Engineer: The target is an acyl carrier protein from an unclassified Aquimarina, and the site mixes greasy side chains with small hydroxyl groups and acids. How does a binder cover the grease while accommodating the polar groups around it?

The target sequence is: MDKVNERPVTADGILLQLKQMIIEVVGEDFLSLEDINEDCSFTDDLEMESIEIVQFADKVKGMYGEHVDLAGWMSSMEMEKIFNLTLKEVVAYLEKAILATN

The starting design, a 65-residue minibinder, is: MTADEVRVMLKFAIARAYRERRRGLTEEEREELIEEFDEVREQYEGSEFDDLADEFYRLAYSPEN

Analyst: It lays its first helix across the site, facing the target's Ile53, Val54, Met74, Met79, Ile82 and Phe83, with Asp44, Glu47, Asp58 and Asp69 around them. All the structures and binding effects here are computed, not measured, and reflect how a predictive model judges the interface.

Engineer: The first trial is V8L. The binder's Val8 rests against the target's Ala71, Met74 and Ser75. Is the variant predicted to outperform the starting design?

Analyst: No, they are predicted to perform alike. Leucine also reaches the target's Ile53, but the binder's Asp4 loses its hydrogen bond to Ser75, and its Lys11 leaves Ile82. Gains and losses may cancel, and the start remains the working design.

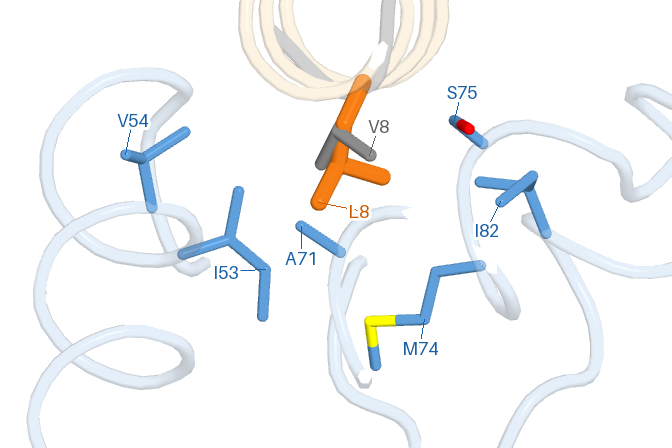
V8L near the target's Ile53, Ala71, Met74 and Ser75, with the old side chain gray, the new one orange and target residues blue. The close-ups each come from a single predicted structure, whose polar contacts are dashed; the description keeps to bonds found in a majority of the models.

Engineer: The binder's Ala15, in the same helix, touches the target's Phe83. Is A15M likely to strengthen binding?

Analyst: No, it is predicted to weaken it. Methionine touches the target's Met79 as well as Phe83, but a long side chain may be awkward to fit where the surfaces already meet. Alanine stays.

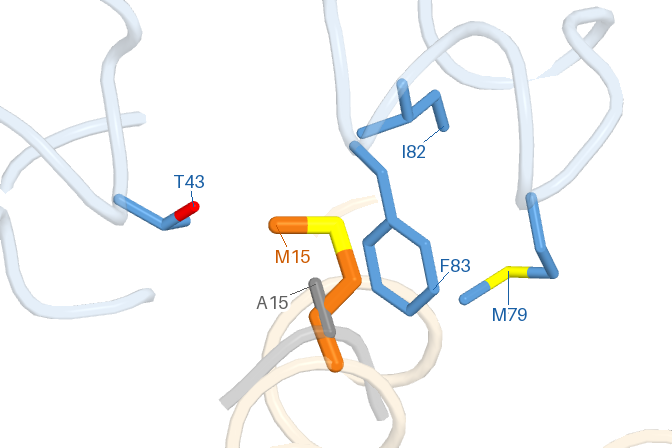
A15M beside the target's Met79 and Phe83.

Engineer: The binder's Ala13 only grazes the target's Ser50. Does A13R make this a better binder?

Analyst: No, it's no different in the prediction. Arginine lies against Ser50 and hydrogen-bonds to it, while the binder's Met9 loses the target's Ile51 and Val54. That may trade one contact for another, and the edit is dropped.

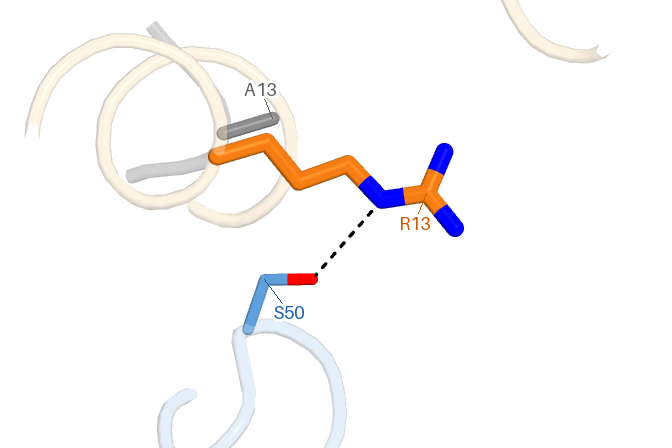
A13R beside the target's Ser50.

Engineer: The binder's Lys11 hydrogen-bonds to the target backbone at Ser75 and Met77, and leans on Met79 and Ile82. After K11L, is binding expected to be more or less avid?

Analyst: Apparently neither; predicted binding is unchanged. Leucine keeps only Ile82, while the binder's Glu55 picks up Met79. The lysine's hydrogen bonds may add little, since they compete with water. Lys11 stays.

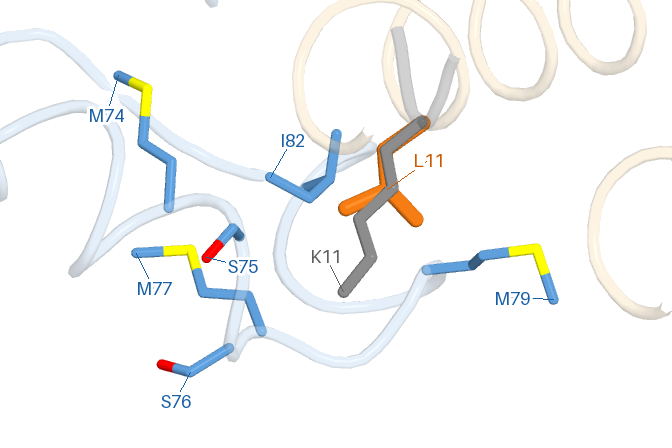
K11L among the target's Ser75, Met77, Met79 and Ile82.

Engineer: Back to the binder's Ala15, against the target's Phe83. Does A15P outperform the working design?

Analyst: No, they come out alike in the model. Proline touches the target's Thr43 and Phe83, while the binder's Ile14 gains Phe83 and its Leu52 gains Met79. Proline usually strains a helix, but it is compact, and this spot seems to accept that more readily than methionine's length. We keep alanine.

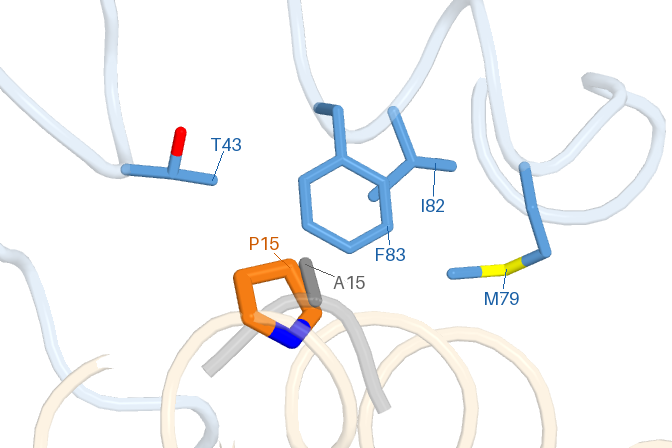
A15P near the target's Thr43 and Phe83.

Engineer: The binder's Phe12 nestles among the target's Thr43, Ser50, Ile53, Met74 and Ile82. Is F12M likely to strengthen binding?

Analyst: No, the model suggests it weakens it. Methionine keeps Thr43, Ser50 and Ile53 but loses Met74 and Ile82. A broad ring probably spans this hollow in a way a thin, flexible chain cannot, so Phe12 stays.

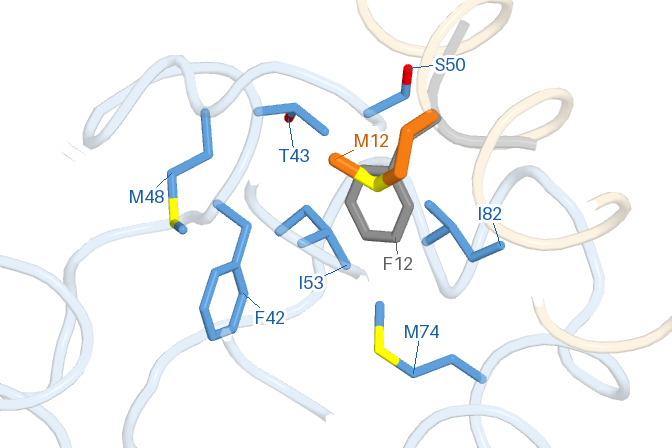
F12M among the target's Thr43, Ser50, Ile53, Met74 and Ile82.

Engineer: The binder's Met9 lies across the target's Ser50, Ile51 and Val54. Does M9R make a better binder?

Analyst: Yes, it is predicted to. Arginine keeps those contacts and adds a hydrogen bond to Ser50, as does the binder's Glu36 from the second helix. Its hydrocarbon stem can plausibly stand in for methionine, while its positive tip suits a hydroxyl on an acidic protein. M9R enters the working design.

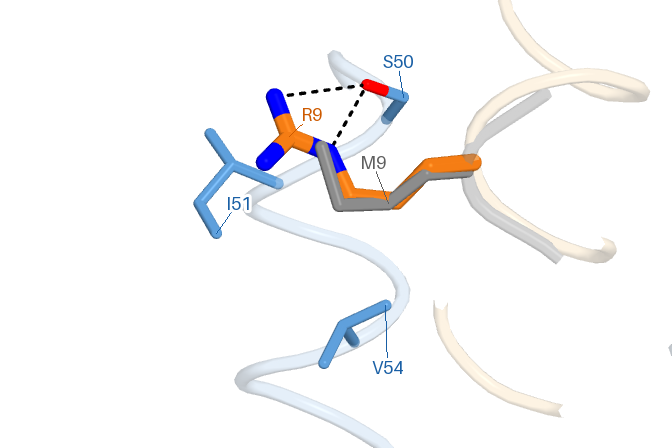
M9R against the target's Ser50, Ile51 and Val54.

Engineer: In that design, the binder's Arg19 hydrogen-bonds to the backbone of the target's Thr43 and touches Glu47. After R19H, does it bind more or less avidly?

Analyst: Apparently neither; modelled binding holds level. Histidine hydrogen-bonds to Thr43 and the backbone of Phe83, and touches Asp44. The binder's Arg23 forms a salt bridge with Asp44 and its Arg16 meets Glu49, though its Phe12 loses a contact with Phe42. The neighbouring arginines may compensate for the missing charge. Arg19 is retained.

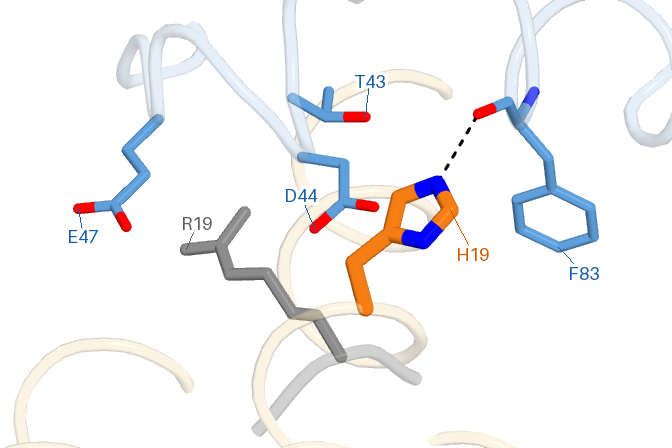
R19H near the target's Thr43, Asp44, Glu47 and Phe83.

Engineer: The binder's Ile14 sits against the target's Met79. Does the I14F variant outperform the working design?

Analyst: No, it underperforms in the prediction. The ring touches both Met79 and Phe83, and the binder's Leu52 reaches Met79, while its Phe12 loses Phe42. The contacts don't clearly explain the decline, though the added bulk may disturb the fit. Isoleucine stays.

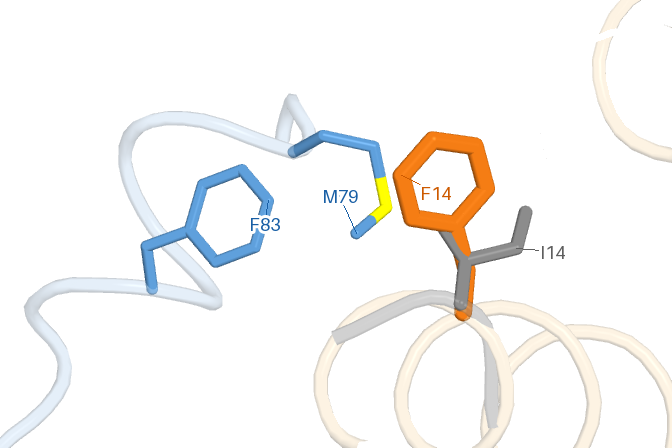
I14F beside the target's Met79 and Phe83.

Engineer: The binder's Glu35, on the second helix, has no lasting contact with the target. Is E35R likely to strengthen binding?

Analyst: No, it is predicted to be neutral. Arginine makes no lasting contact either, so the charge reversal is probably too remote to matter. It isn't kept.

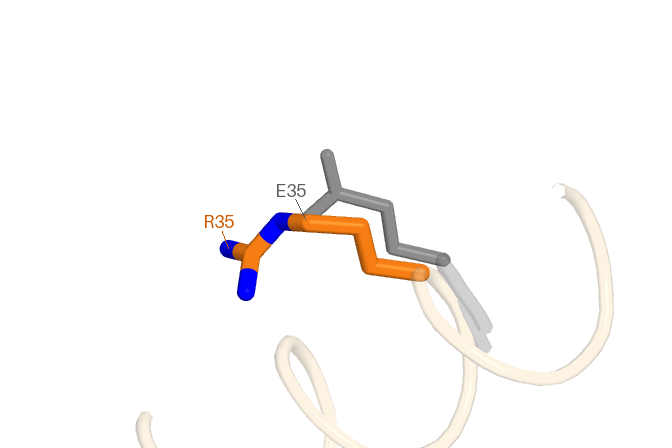
E35R, with no target residue close enough to be drawn.

Engineer: The binder's Glu5, early in the first helix, touches the target's Val54 and sits near the like charge of Asp58. Does E5T make a better binder?

Analyst: No, the model finds it no different. Threonine keeps Val54 and removes the charge pairing, while the binder's Phe12 loses Phe42. Water may already screen much of that repulsion. The working design is unchanged.

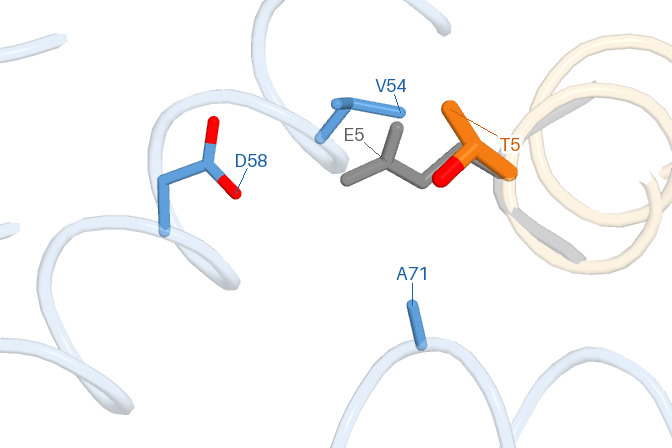
E5T near the target's Val54 and Asp58.

Engineer: Return to the binder's Arg19, on the target's Thr43 backbone and Glu47. After R19E, is binding more or less avid?

Analyst: Less avid, the prediction suggests. Glutamate loses both contacts and brings a negative charge close to the target's Asp44. Arginine and histidine can donate hydrogen bonds here, whereas glutamate cannot and is probably repelled. The edit is dropped.

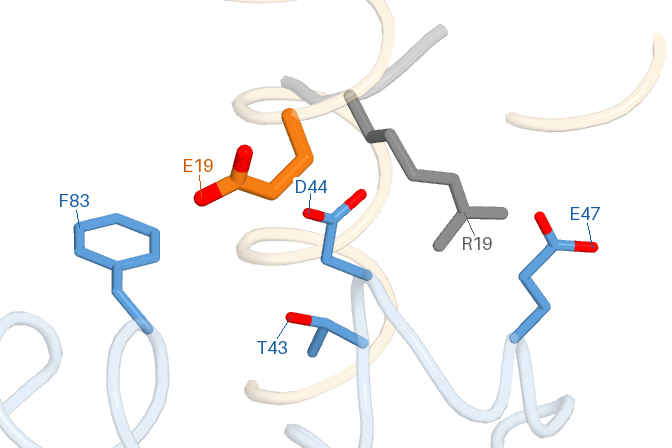
R19E near the target's Thr43, Asp44 and Glu47.

Engineer: The binder's Arg9 hydrogen-bonds to the target's Ser50 and covers Ile51 and Val54. Does R9K outperform the working design?

Analyst: No, it is predicted to underperform. Lysine touches the same residues without the hydrogen bond, and the binder's Phe12 loses Phe42. Positive charge alone seems insufficient, and the reach of arginine's flat guanidinium group may matter. Arg9 stays.

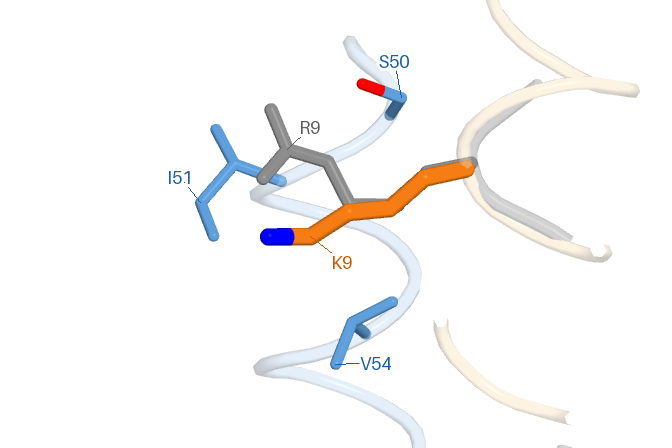
R9K against the target's Ser50, Ile51 and Val54.

Engineer: The binder's Ala13 still only brushes the target's Ser50. Is A13I likely to strengthen binding?

Analyst: Yes, likely, according to the model. Isoleucine settles against Ser50, plausibly filling a gap with no other contacts lost. Arginine here reached Ser50 too, but cost its neighbour some packing. That trial still had Met9, so the comparison is imperfect. A13I joins M9R in the working design.

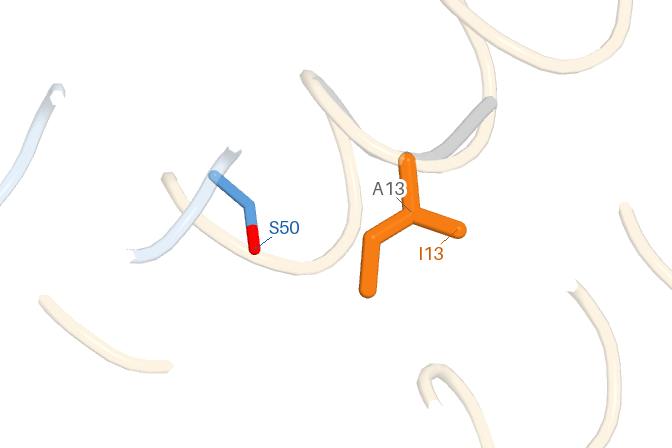
A13I beside the target's Ser50.

Engineer: The binder's Arg9 keeps its hydrogen bond to the target's Ser50 and its contacts with Ile51 and Val54. Does R9E make a better binder?

Analyst: No, a worse one in the prediction. Glutamate touches the same residues and even hydrogen-bonds to Ser50, so contacts alone don't explain it. Negative charge is probably unwelcome on this acidic target. Taken with lysine, this suggests that charge and hydrogen bonding matter together. We keep arginine.

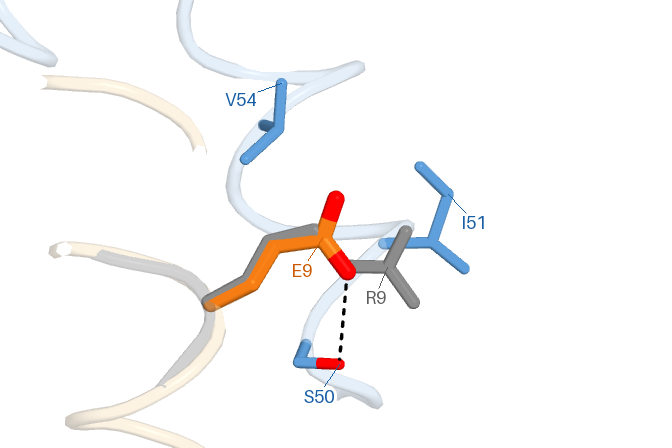
R9E against the target's Ser50, Ile51 and Val54.

Engineer: The binder's Glu42, on the second helix, makes no persistent target contact. After E42S, is binding more or less avid?

Analyst: Apparently neither; computed binding looks unchanged. Serine doesn't engage the target either, and removing an acid away from the interface seems to do little. Glu42 remains.

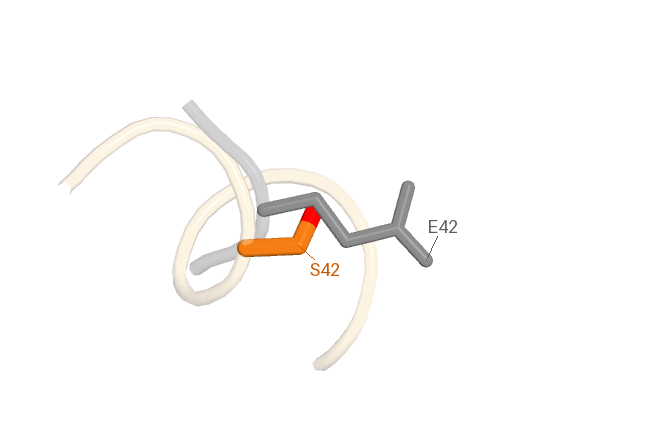
E42S, with no target residue near enough to be shown.

Engineer: Consider R9F, replacing the binder's arginine that bonds to the target's Ser50 and lies over Ile51 and Val54. Does it outperform the working design?

Analyst: No, the model has it underperforming. The ring covers the same residues and the binder's Met1 gains Val54, but hydrogen bonds to Ser50 now come from the binder backbone at positions 9 and 13. The binder's Glu36 loses its bond to Ser50, Ile13 its packing there, and Arg7 its contact with Ser75. Like methionine, phenylalanine lacks the polar tip this spot seems to favor. Arg9 is retained.

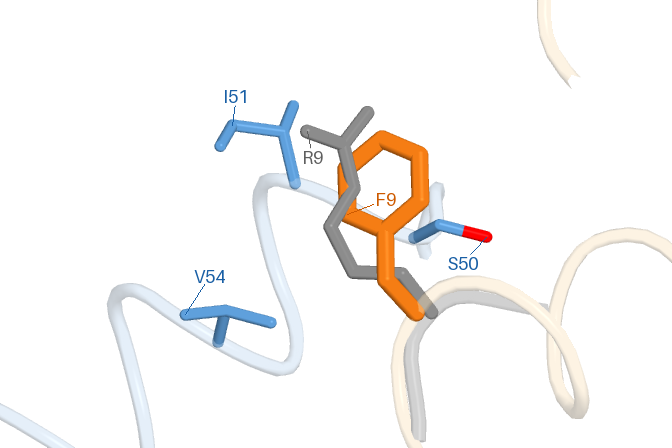
R9F against the target's Ser50, Ile51 and Val54.

Engineer: The binder's Arg7 leans on the target's Ser75. Is R7Y likely to strengthen binding?

Analyst: No, the expected effect is neutral. Tyrosine also leans on Ser75, and the binder's Val8 gains Ile53. Either long side chain can probably supply this simple contact, and the edit is left out.

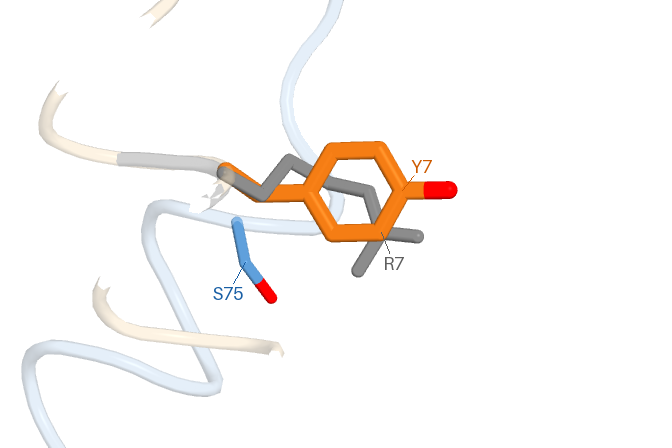
R7Y beside the target's Ser75.

Engineer: The binder's Glu55, on the third helix, hardly reaches the target's Met79. Does E55L make a better binder?

Analyst: No, it is predicted to be no different. Leucine also just skims Met79, probably too far away for its hydrophobicity to help. Glu55 stays.

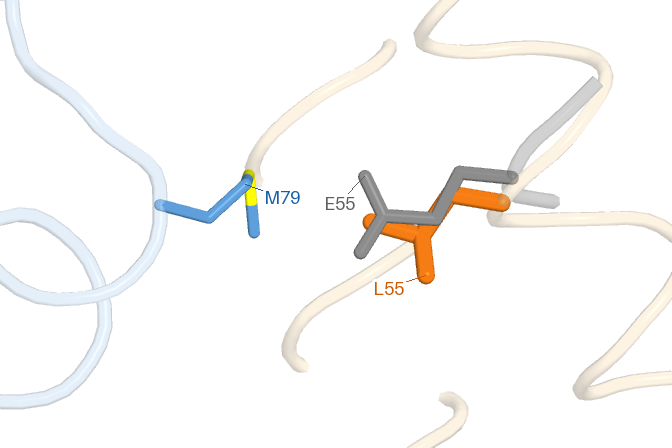
E55L near the target's Met79.

Engineer: Which design comes out best overall?

Analyst: The one carrying M9R and A13I. It is predicted to bind far better than the start, and the model is confident in its interface.

Its sequence is: MTADEVRVRLKFIIARAYRERRRGLTEEEREELIEEFDEVREQYEGSEFDDLADEFYRLAYSPEN

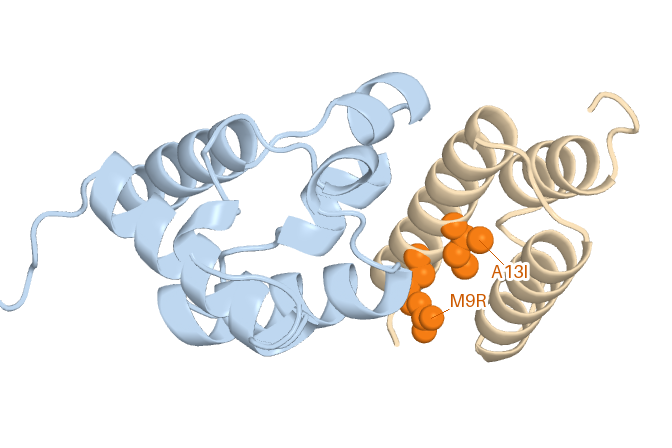
The whole final complex, with the target pale blue, the binder pale orange and the side chains changed by M9R and A13I as orange spheres.

Engineer: So what does this target want from a binder?

Analyst: The predictions favor a single helix carrying most of the interface, with an aromatic ring at binder position 12 in the hollow lined by the target's Phe42, Ile53, Met74 and Ile82. Both gains come beside the target's Ser50. At binder position 9, arginine offers packing, positive charge and a hydrogen bond together, which methionine, lysine, glutamate and phenylalanine each supply only in part. At position 13, a branched hydrophobic side chain suits the gap.

They also favor a hydrogen-bond donor at binder position 19, near the target's Thr43 and Asp44, and modest side chains at 14 and 15, facing Met79 and Phe83. Binder positions 5, 7, 8 and 11 tolerate the substitutions tried, and edits at 35, 42 and 55 gain nothing. The predictions argue against acids at 9 or 19, losing the ring at 12, and adding bulk at 14 or 15 just to touch more of the target.